The starting design was a helical minibinder of 94 residues that laid its second and third helices against its target, a DUF86 domain-containing protein from the Terrabacteria group. All structures and binding changes described here were predicted by a model, and none is an experimental result.

Target sequence: MTSPETSPRLASIFDDIDDAADAGAELIGRGREAWDDDRLLRLAGEAVIGRIADAANRLPDSVKEVIPDVPWDDIRGIRILVDHIYHRIDYDELRETLDTDVPHLRERLRAWRSR

Starting binder sequence: DIEAIKKVLDSLDEENIEKLTSSEIIRHMNILFAFIDYAIYLKKRAEYGGDDTLADELDELIEKLEDKAEKYLSAFREYRREYRRRRERDERRR

Predicted structure:
């Protein structure tokens, strides 16, 4: 039984965010020492953030309006955190985003989807 | 054109960064990044054309654009820290 308000395209966007959030949790789960010592983990974190930001940008405004607890403007802008061409990337901020903000987003989206 | 770059530098108001919404901060940063790209493009054209004076002037403008973008990035980071603190307080009250 499918919800009449969940289209295949919308479900695909939510699945993209959820999959990226899983990758982020795996990176965080390897611990702070691994994050600090392994440049490839930090590069993977940049990619995760980019995928979440891009997927959030594909969500219709009508969906964002019914999930007001999520700070959609901040999520739309988090790609700025990883644009190293114009500034040094703050990997402490990136790690905090993956550790707290991304799980919060996933929790809010999963709660909304199960209603 | 180099005058457009100078106009952007003068027009984005650093004095009121702390009063901007997150959306305004993001918009200003995207404008700055676009003009950094443009200034780099103009610098490469000046170097190819042998105009070292213009290339040097563009280097100075690129640095100023980057410095201003960093101030907006710092403001964006502070907004995010405050959002996290509010979220944590709200969760404790439940």
């Amino acid at each position: 039984m499918t919800s009449p308000e969940t289209s295949p395209r919308l479900a695909s966007i939510f699945d993209d965010i959820d999959d990226a959030a899983d990758a982020g949790a795996e990176l965080i789960g390897r611990g702070r020492e691994a994050w600090d010592d392994d440049r490839l983990l930090r590069l993977a974190g940049e990619a995760v953030i980019g995928r979440i930001a891009d997927a959030a940008n594909r969500l219709p405004d009508s969906v964002k309006e019914v999930i007001p607890d999520v700070p959609w403007d901040d999520i739309r802008g988090i790609r700025i955190l990883v644009d190293h061409i114009y500034h040094r990337i703050d990997y402490d901020e990136l790690r905090e985003t993956l550790d707290t903000d991304v799980p919060h987003l996933r929790e809010r989206l999963r709660a909304w989807r199960s209603r | 054109d180099i005058e457009a770059i100078k106009k952007v530098l003068d027009s984005l108001d650093e004095e009121n960064i702390e009063k901007l919404t997150s959306s305004e901060i993001i918009r200003h940063m995207n404008i700055l990044f676009a003009f950094i790209d443009y200034a780099i493009y103009l610098k490469k054209r000046a170097e190819y054309g042998g105009d070292d004076t213009l290339a040097d002037e563009l280097d100075e403008l690129i640095e100023k654009l980057e410095d201003k973008a960093e101030k907006y990035l710092s403001a964006f980071r502070e907004y995010r820290r405050e959002y996290r603190r509010r979220r944590e307080r709200d969760e404790r009250r439940r």

On the binder's second helix, Ser22 and Ser23 hydrogen-bonded to target Asp74 and Asp73, while Ile26, Met29 and Phe33 gathered around target Ile80, and Phe33, Ile36 and Asp37 met the target's loop residue Tyr86. On the third helix, Phe76 lay against target Gly77 and Leu81. Further along, Arg80, Arg84 and Arg87 faced an acidic patch formed by target Glu93 and Asp101. Each candidate was made from the best design so far, the incumbent.

The first candidate carried the binder swap Ile25→Val, and computed binding stayed about level. Neither side chain kept a steady contact with the target from this spot on the second helix, so the lost methyl group apparently mattered little. Ile25 was retained.

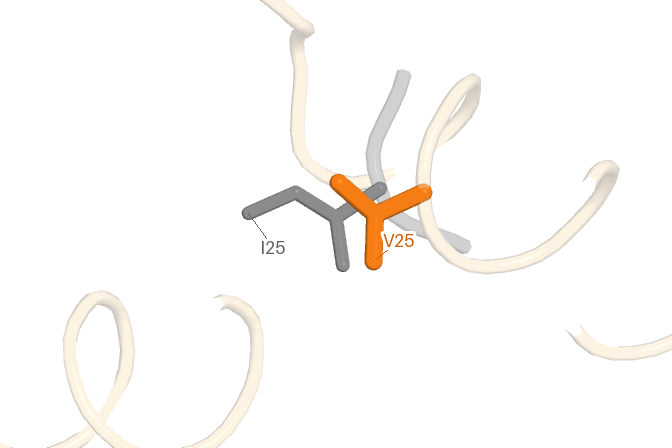
Ile25→Val is shown with the old side chain gray and the new one orange; target residues, blue in close-ups, are too distant to appear here. These views use one predicted model apiece and draw its polar contacts as dashes; some don't hold up in repeat predictions, and the text doesn't count them.

Leu73→Phe, on the binder's third helix, left computed binding about the same. Leucine had rested on target His87, whereas the ring reached target Leu81 and Asp90. Meanwhile binder Phe33 lost its packing with target Tyr86, and binder Arg77 with target Asp90. Gains and losses may have cancelled, and the swap was not kept.

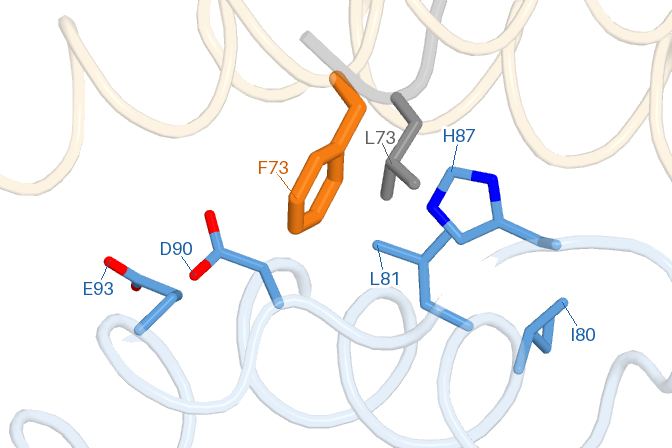
Leu73→Phe is shown with target Leu81, His87 and Asp90.

When Phe33→Pro, Tyr83→Ile, Arg84→Ala and Arg87→Gly were combined, computed binding went down steeply, and the incumbent stood. The variant could not be placed reliably, so only the old contacts offered clues. Proline removed a ring from target Ile80 and Tyr86 and probably strained the helix, while alanine and glycine could not replace the arginines' salt bridges to the acidic patch.

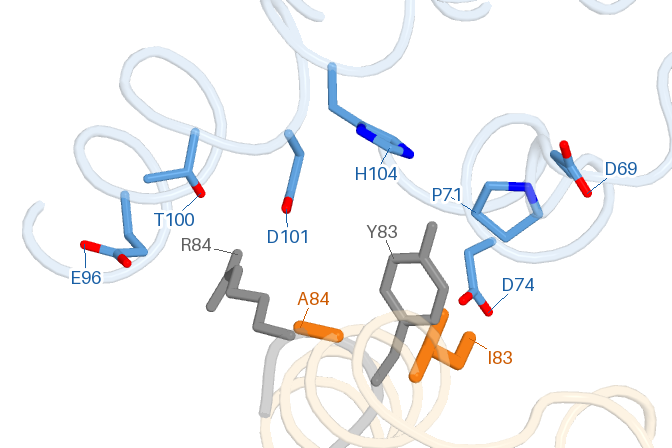
Arg84→Ala and Tyr83→Ile are laid onto the earlier design's pose, near target Pro71, Glu96 and Asp101.

Asn30→Phe, Phe33→His, Leu73→Asn and Phe76→Gln together sent computed binding down and were discarded. No dependable pose emerged. Hydrophobic side chains that had covered target Ile80, Leu81, Tyr86 and His87 became more polar, and a bulky ring replaced an asparagine that had only grazed target Ile80. Either kind of change could have spoiled the fit.

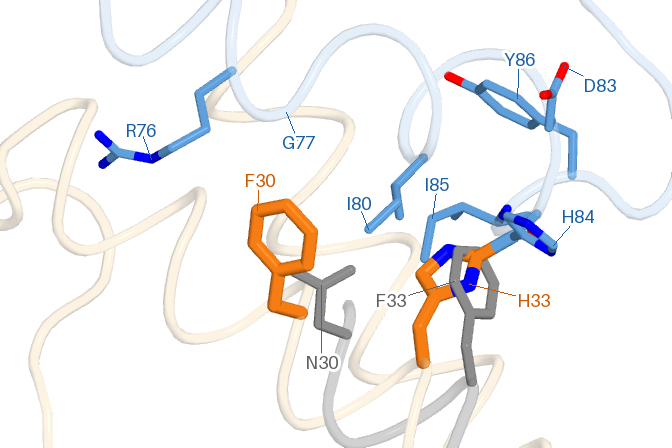
Phe33→His and Asn30→Phe are shown with target Arg76, Ile80, His84 and Tyr86.

With Tyr83→Ile alone, computed binding went up. The tyrosine, late in the third helix, had leaned on target Pro71; isoleucine held that contact and also touched target Asp74. Binder Arg80 gained packing and a salt bridge with the same aspartate, although binder Arg87 lost its hydrogen bond to target Thr100. The smaller side chain may have let the helix settle more favorably. This candidate became the incumbent, suggesting that the earlier loss involving Ile83 owed more to the accompanying swaps.

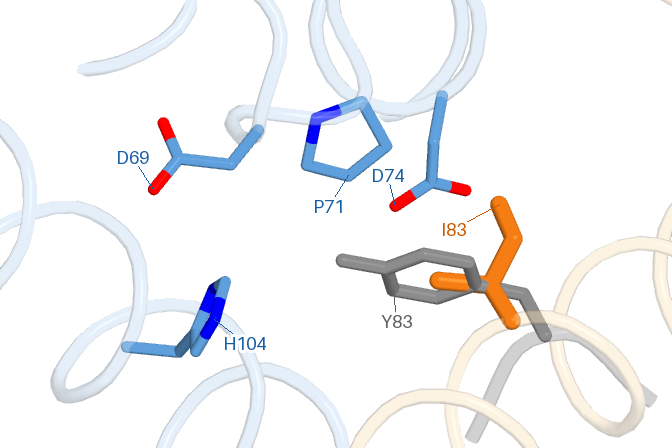
Tyr83→Ile is shown with target Asp69, Pro71, Asp74 and His104.

The charge reversal Arg80→Glu drove computed binding far down. The binder's arginine had formed salt bridges with target Asp74, Glu93 and Asp101 and a hydrogen bond with target Thr97. Although the variant's placement was uncertain, a carboxylate among those acids would be expected to turn attraction into repulsion. Arg80 stayed.

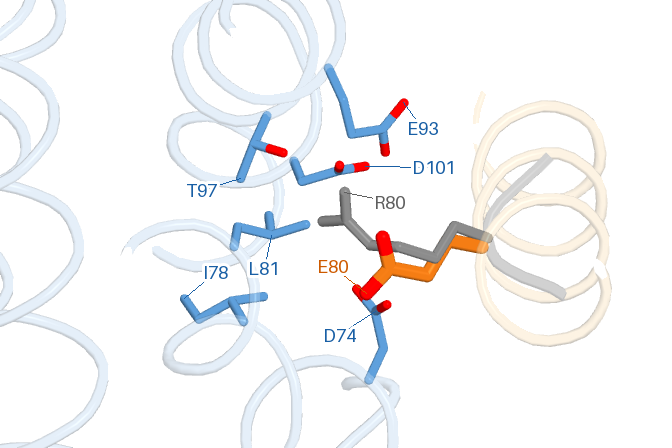
Arg80→Glu is laid onto the earlier design's pose, among target Asp74, Glu93, Thr97 and Asp101.

Ile26→Val trimmed a side chain on the second helix, and computed binding went up sharply. Isoleucine had sat against target Gly77 and Ile80, while valine sat against target Asp73 and Arg76. Binder Ser22 now packed against target Asp73, binder Ser23 exchanged its hydrogen bond to that residue for one through the backbone, and binder Asn30 bonded to the backbone of target Arg76. Removing a methyl group plausibly let this stretch of helix seat better. Val26 joined Ile83 in the incumbent.

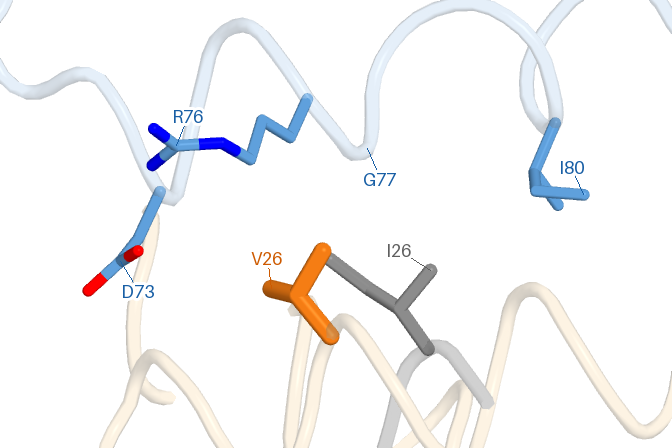
Ile26→Val is shown with target Asp73, Arg76, Gly77 and Ile80.

For Ser23→Lys, Phe33→Val, Glu66→Val and Arg84→His, computed binding went a long way down, and the set was dropped without yielding a trustworthy pose. Binder Phe33 had spanned target Ile80, Tyr86 and His87, binder Glu66 had also met that tyrosine, and binder Arg84 had paired with target Glu93 and Asp101. Valine lacks the ring's reach, and histidine is shorter than arginine and mostly neutral, so both ends of the interface may have suffered.

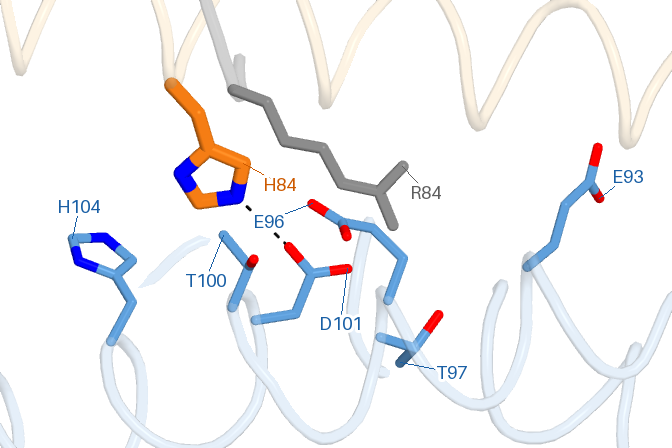
Arg84→His is shown with target Glu93, Glu96 and Asp101.

Glu66→Gln made no appreciable difference to computed binding and was not adopted. Glutamine preserved the packing and the backbone hydrogen bond with target Tyr86, neither of which seemed to need a negative charge.

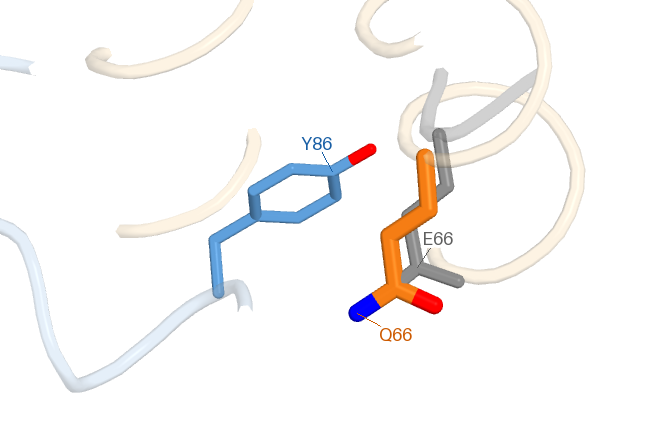
Glu66→Gln is shown beside target Tyr86.

The next candidate joined Ile17→Val, Leu20→Ala, Arg27→Asp and Arg77→Tyr, and computed binding went up. Binder loop positions 17 and 20 had no lasting target contact before or after. Asp27 formed a salt bridge with target Arg76, where the old arginine had offered only a like charge. Tyr77 lay against target Leu81 and Glu93, replacing an arginine that by then merely brushed target Asp90. The second helix also gained packing on target Gly77, Ile80 and Leu81, though binder Asn30 and Glu66 lost hydrogen bonds. The ion pair and the ring were both plausible contributors, but neither was tested alone. All four swaps entered the incumbent.

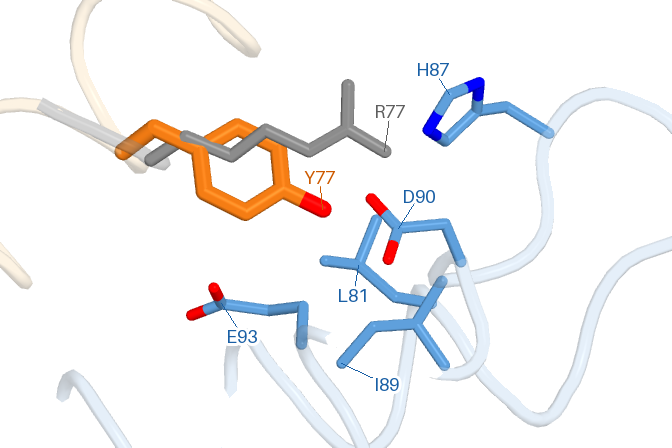
Arg77→Tyr is shown with target Leu81, Asp90 and Glu93.

After Leu73→Val, computed binding held roughly steady. Valine still reached target Leu81 and His87, although binder Met29 lost touch with that leucine and binder Asp37 gave up some contacts with the target loop. Leucine stayed, at a position that seemed to accept hydrophobic side chains of several sizes.

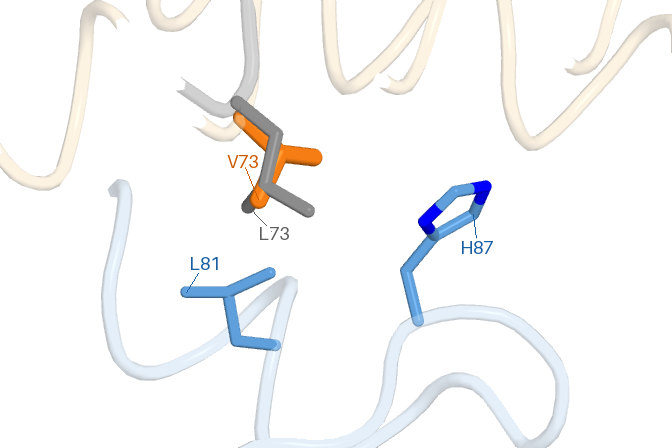
Leu73→Val is shown with target Leu81 and His87.

Ile36→Ala, Ala69→Glu, Phe76→Tyr and Tyr79→Lys brought computed binding down heavily and were rejected. Binder positions 36 and 69 both let go of target Tyr86, Lys79 lost the old ring's packing on target Asp73 and Asp74, and binder Ser22 and Ser23 came away from target Asp73. Tyr76 kept the phenylalanine's contacts and added hydrogen bonds to target Asp74 and the backbone of target Ile78, but these evidently did not compensate.

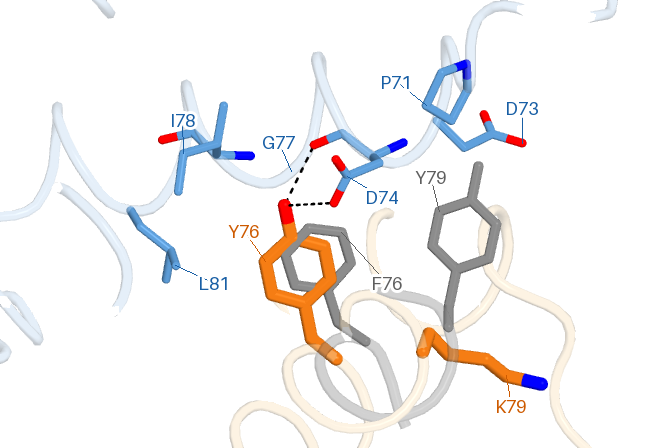
Phe76→Tyr and Tyr79→Lys are shown with target Asp73, Asp74, Gly77, Ile78 and Leu81.

Ser23→Lys by itself left computed binding essentially unchanged, and serine remained. The bond to target Asp73 ran through the binder's backbone and survived the change of side chain. This swap was therefore an unlikely cause of the earlier fall in which it had featured, though the incumbent had since changed.

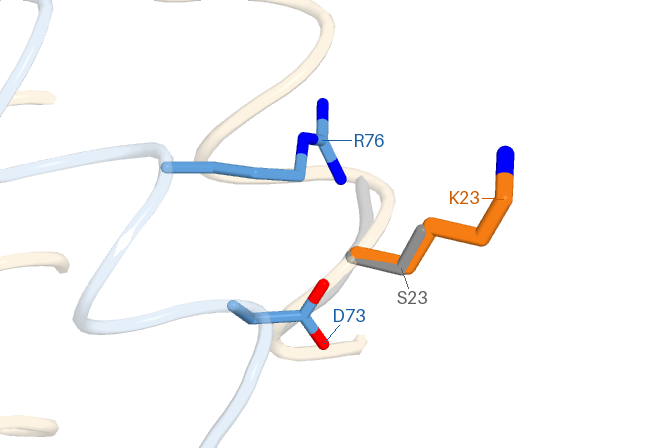
Ser23→Lys is shown with target Asp73 and Arg76.

With Ser22→Thr, Val26→Thr, Asp37→Thr and Phe76→Tyr, computed binding went down markedly. Thr22 lost the serine's hold on target Asp73, and Thr26 shifted toward target Ile80. Thr37 kept none of the aspartate's hydrogen bonds to target His84 and the backbone of target Ile85 and Tyr86. Tyr76 bonded to the backbone of target Gly77 but left target Asp74, Ile78 and Leu81. The large loss could not be assigned to any one swap, and none was kept.

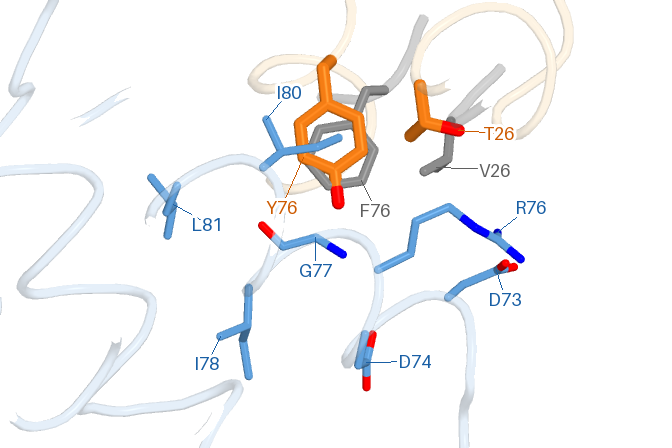
Phe76→Tyr and Val26→Thr are shown with target Asp73, Arg76, Gly77, Ile80 and Leu81.

A candidate bearing Ser11→Ala, Asp27→Arg, Glu66→Gln and Arg89→Gly saw computed binding go down and was set aside. Binder positions 11 and 89 had no stable target contact in either form. Restoring Arg27 removed the salt bridge to target Arg76, and Gln66 slipped off target Tyr86. Since the glutamine alone had been harmless in an earlier incumbent, the charge reversal was the likelier cause, though unproven.

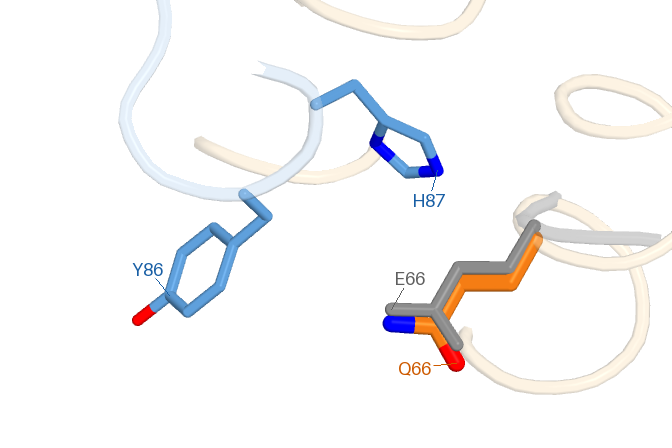
Glu66→Gln is shown with target Tyr86 and His87.

Glu70→Gln scarcely moved computed binding, and the incumbent was unchanged. Both side chains only skimmed target Tyr86 from the third helix, so the charge probably contributed little.

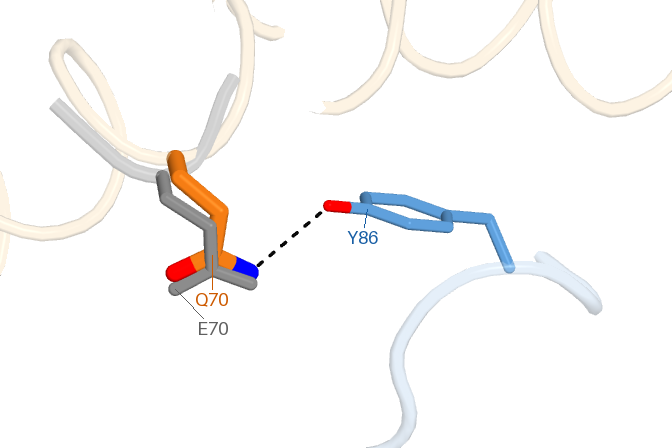
Glu70→Gln is shown near target Tyr86.

Combining Ser22→Asn, Ala69→Val, Tyr79→Ser and Arg84→Thr took computed binding far down, so the incumbent held. The variant's position was uncertain, but the old side chains had touched target Asp73, Asp74, Tyr86 and the acidic patch. Serine probably could not fill the tyrosine's place, and threonine had no charge with which to pair with target Glu93 and Asp101.

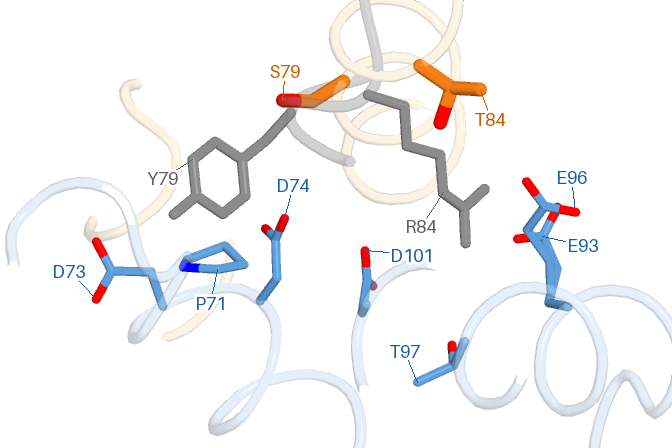
Arg84→Thr and Tyr79→Ser are shown with target Asp73, Asp74, Glu93 and Asp101.

Under Ile40→Phe, computed binding remained much as before. Neither residue engaged the target steadily from this part of the second helix. A salt bridge appeared elsewhere, between binder Arg94 and target Glu107, which the local contacts did not explain. The swap was not carried forward.

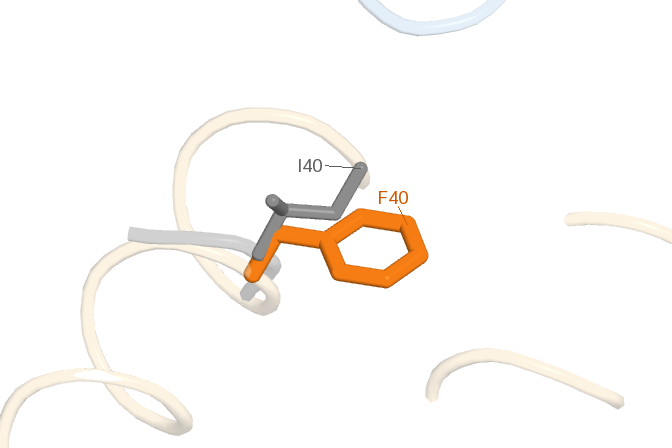
Ile40→Phe is shown with no target residue near enough to be drawn.

With Asn30→Gln, Ala34→Ile, Glu66→Asp and Phe76→Met, computed binding went down steeply, and the set was discarded. Met76 only grazed target Gly77 and Leu81, where the ring had packed against both as well as target Asp74 and Ile78. Gln30 stayed on target Ile80, Ile34 lost the alanine's faint touch on target His84, and Asp66 traded packing on target Tyr86 for a salt bridge with target Arg88. The missing ring was a plausible cause, though the second helix also shed contacts.

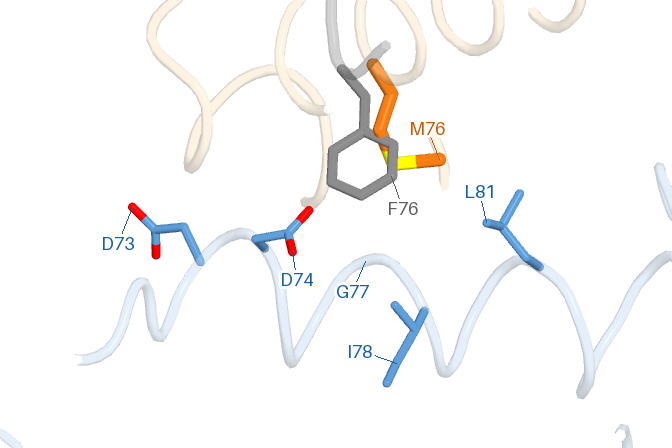
Phe76→Met is shown with target Asp74, Gly77, Ile78 and Leu81.

The best design overall carried Ile17→Val, Leu20→Ala, Ile26→Val, Arg27→Asp, Arg77→Tyr and Tyr83→Ile. Its computed binding stood far above that of the start, and its interface was predicted with confidence.

Final binder sequence: DIEAIKKVLDSLDEENVEKATSSEIVDHMNILFAFIDYAIYLKKRAEYGGDDTLADELDELIEKLEDKAEKYLSAFYEYRREIRRRRERDERRR

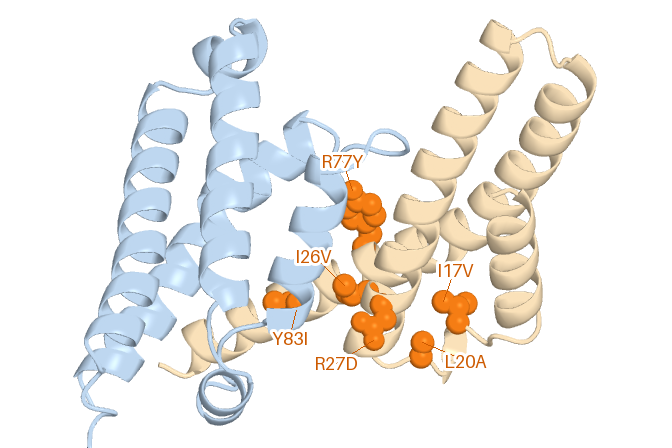
The final complex is shown with the target pale blue, the binder pale orange and the side chains that differ from the start as orange spheres.

The predictions favored a hydrophobic center, with binder Met29, Phe33, Leu73, Phe76 and Tyr77 covering the surface around target Gly77, Ile80 and Leu81, flanked by complementary charges. Binder Arg80, supported by Arg84 and Arg87, answered the target's acidic patch, and binder Asp27 paired with target Arg76. At the edges, binder Ser22 and Tyr79 held target Asp73, while binder Asp37 hydrogen-bonded to the loop bearing target Tyr86. The clearest gains came from smaller aliphatic side chains, valine at binder position 26 and isoleucine at 83; positions 23, 25, 40, 66, 70 and 73 tolerated the single swaps tried. The predictions argued most directly against an acid at binder position 80. On the weaker evidence of combined swaps, they also discouraged replacing the rings at 33, 76 and 79, disturbing Ser22 or Asp37, removing the charge at 84, and placing a positive charge at 27.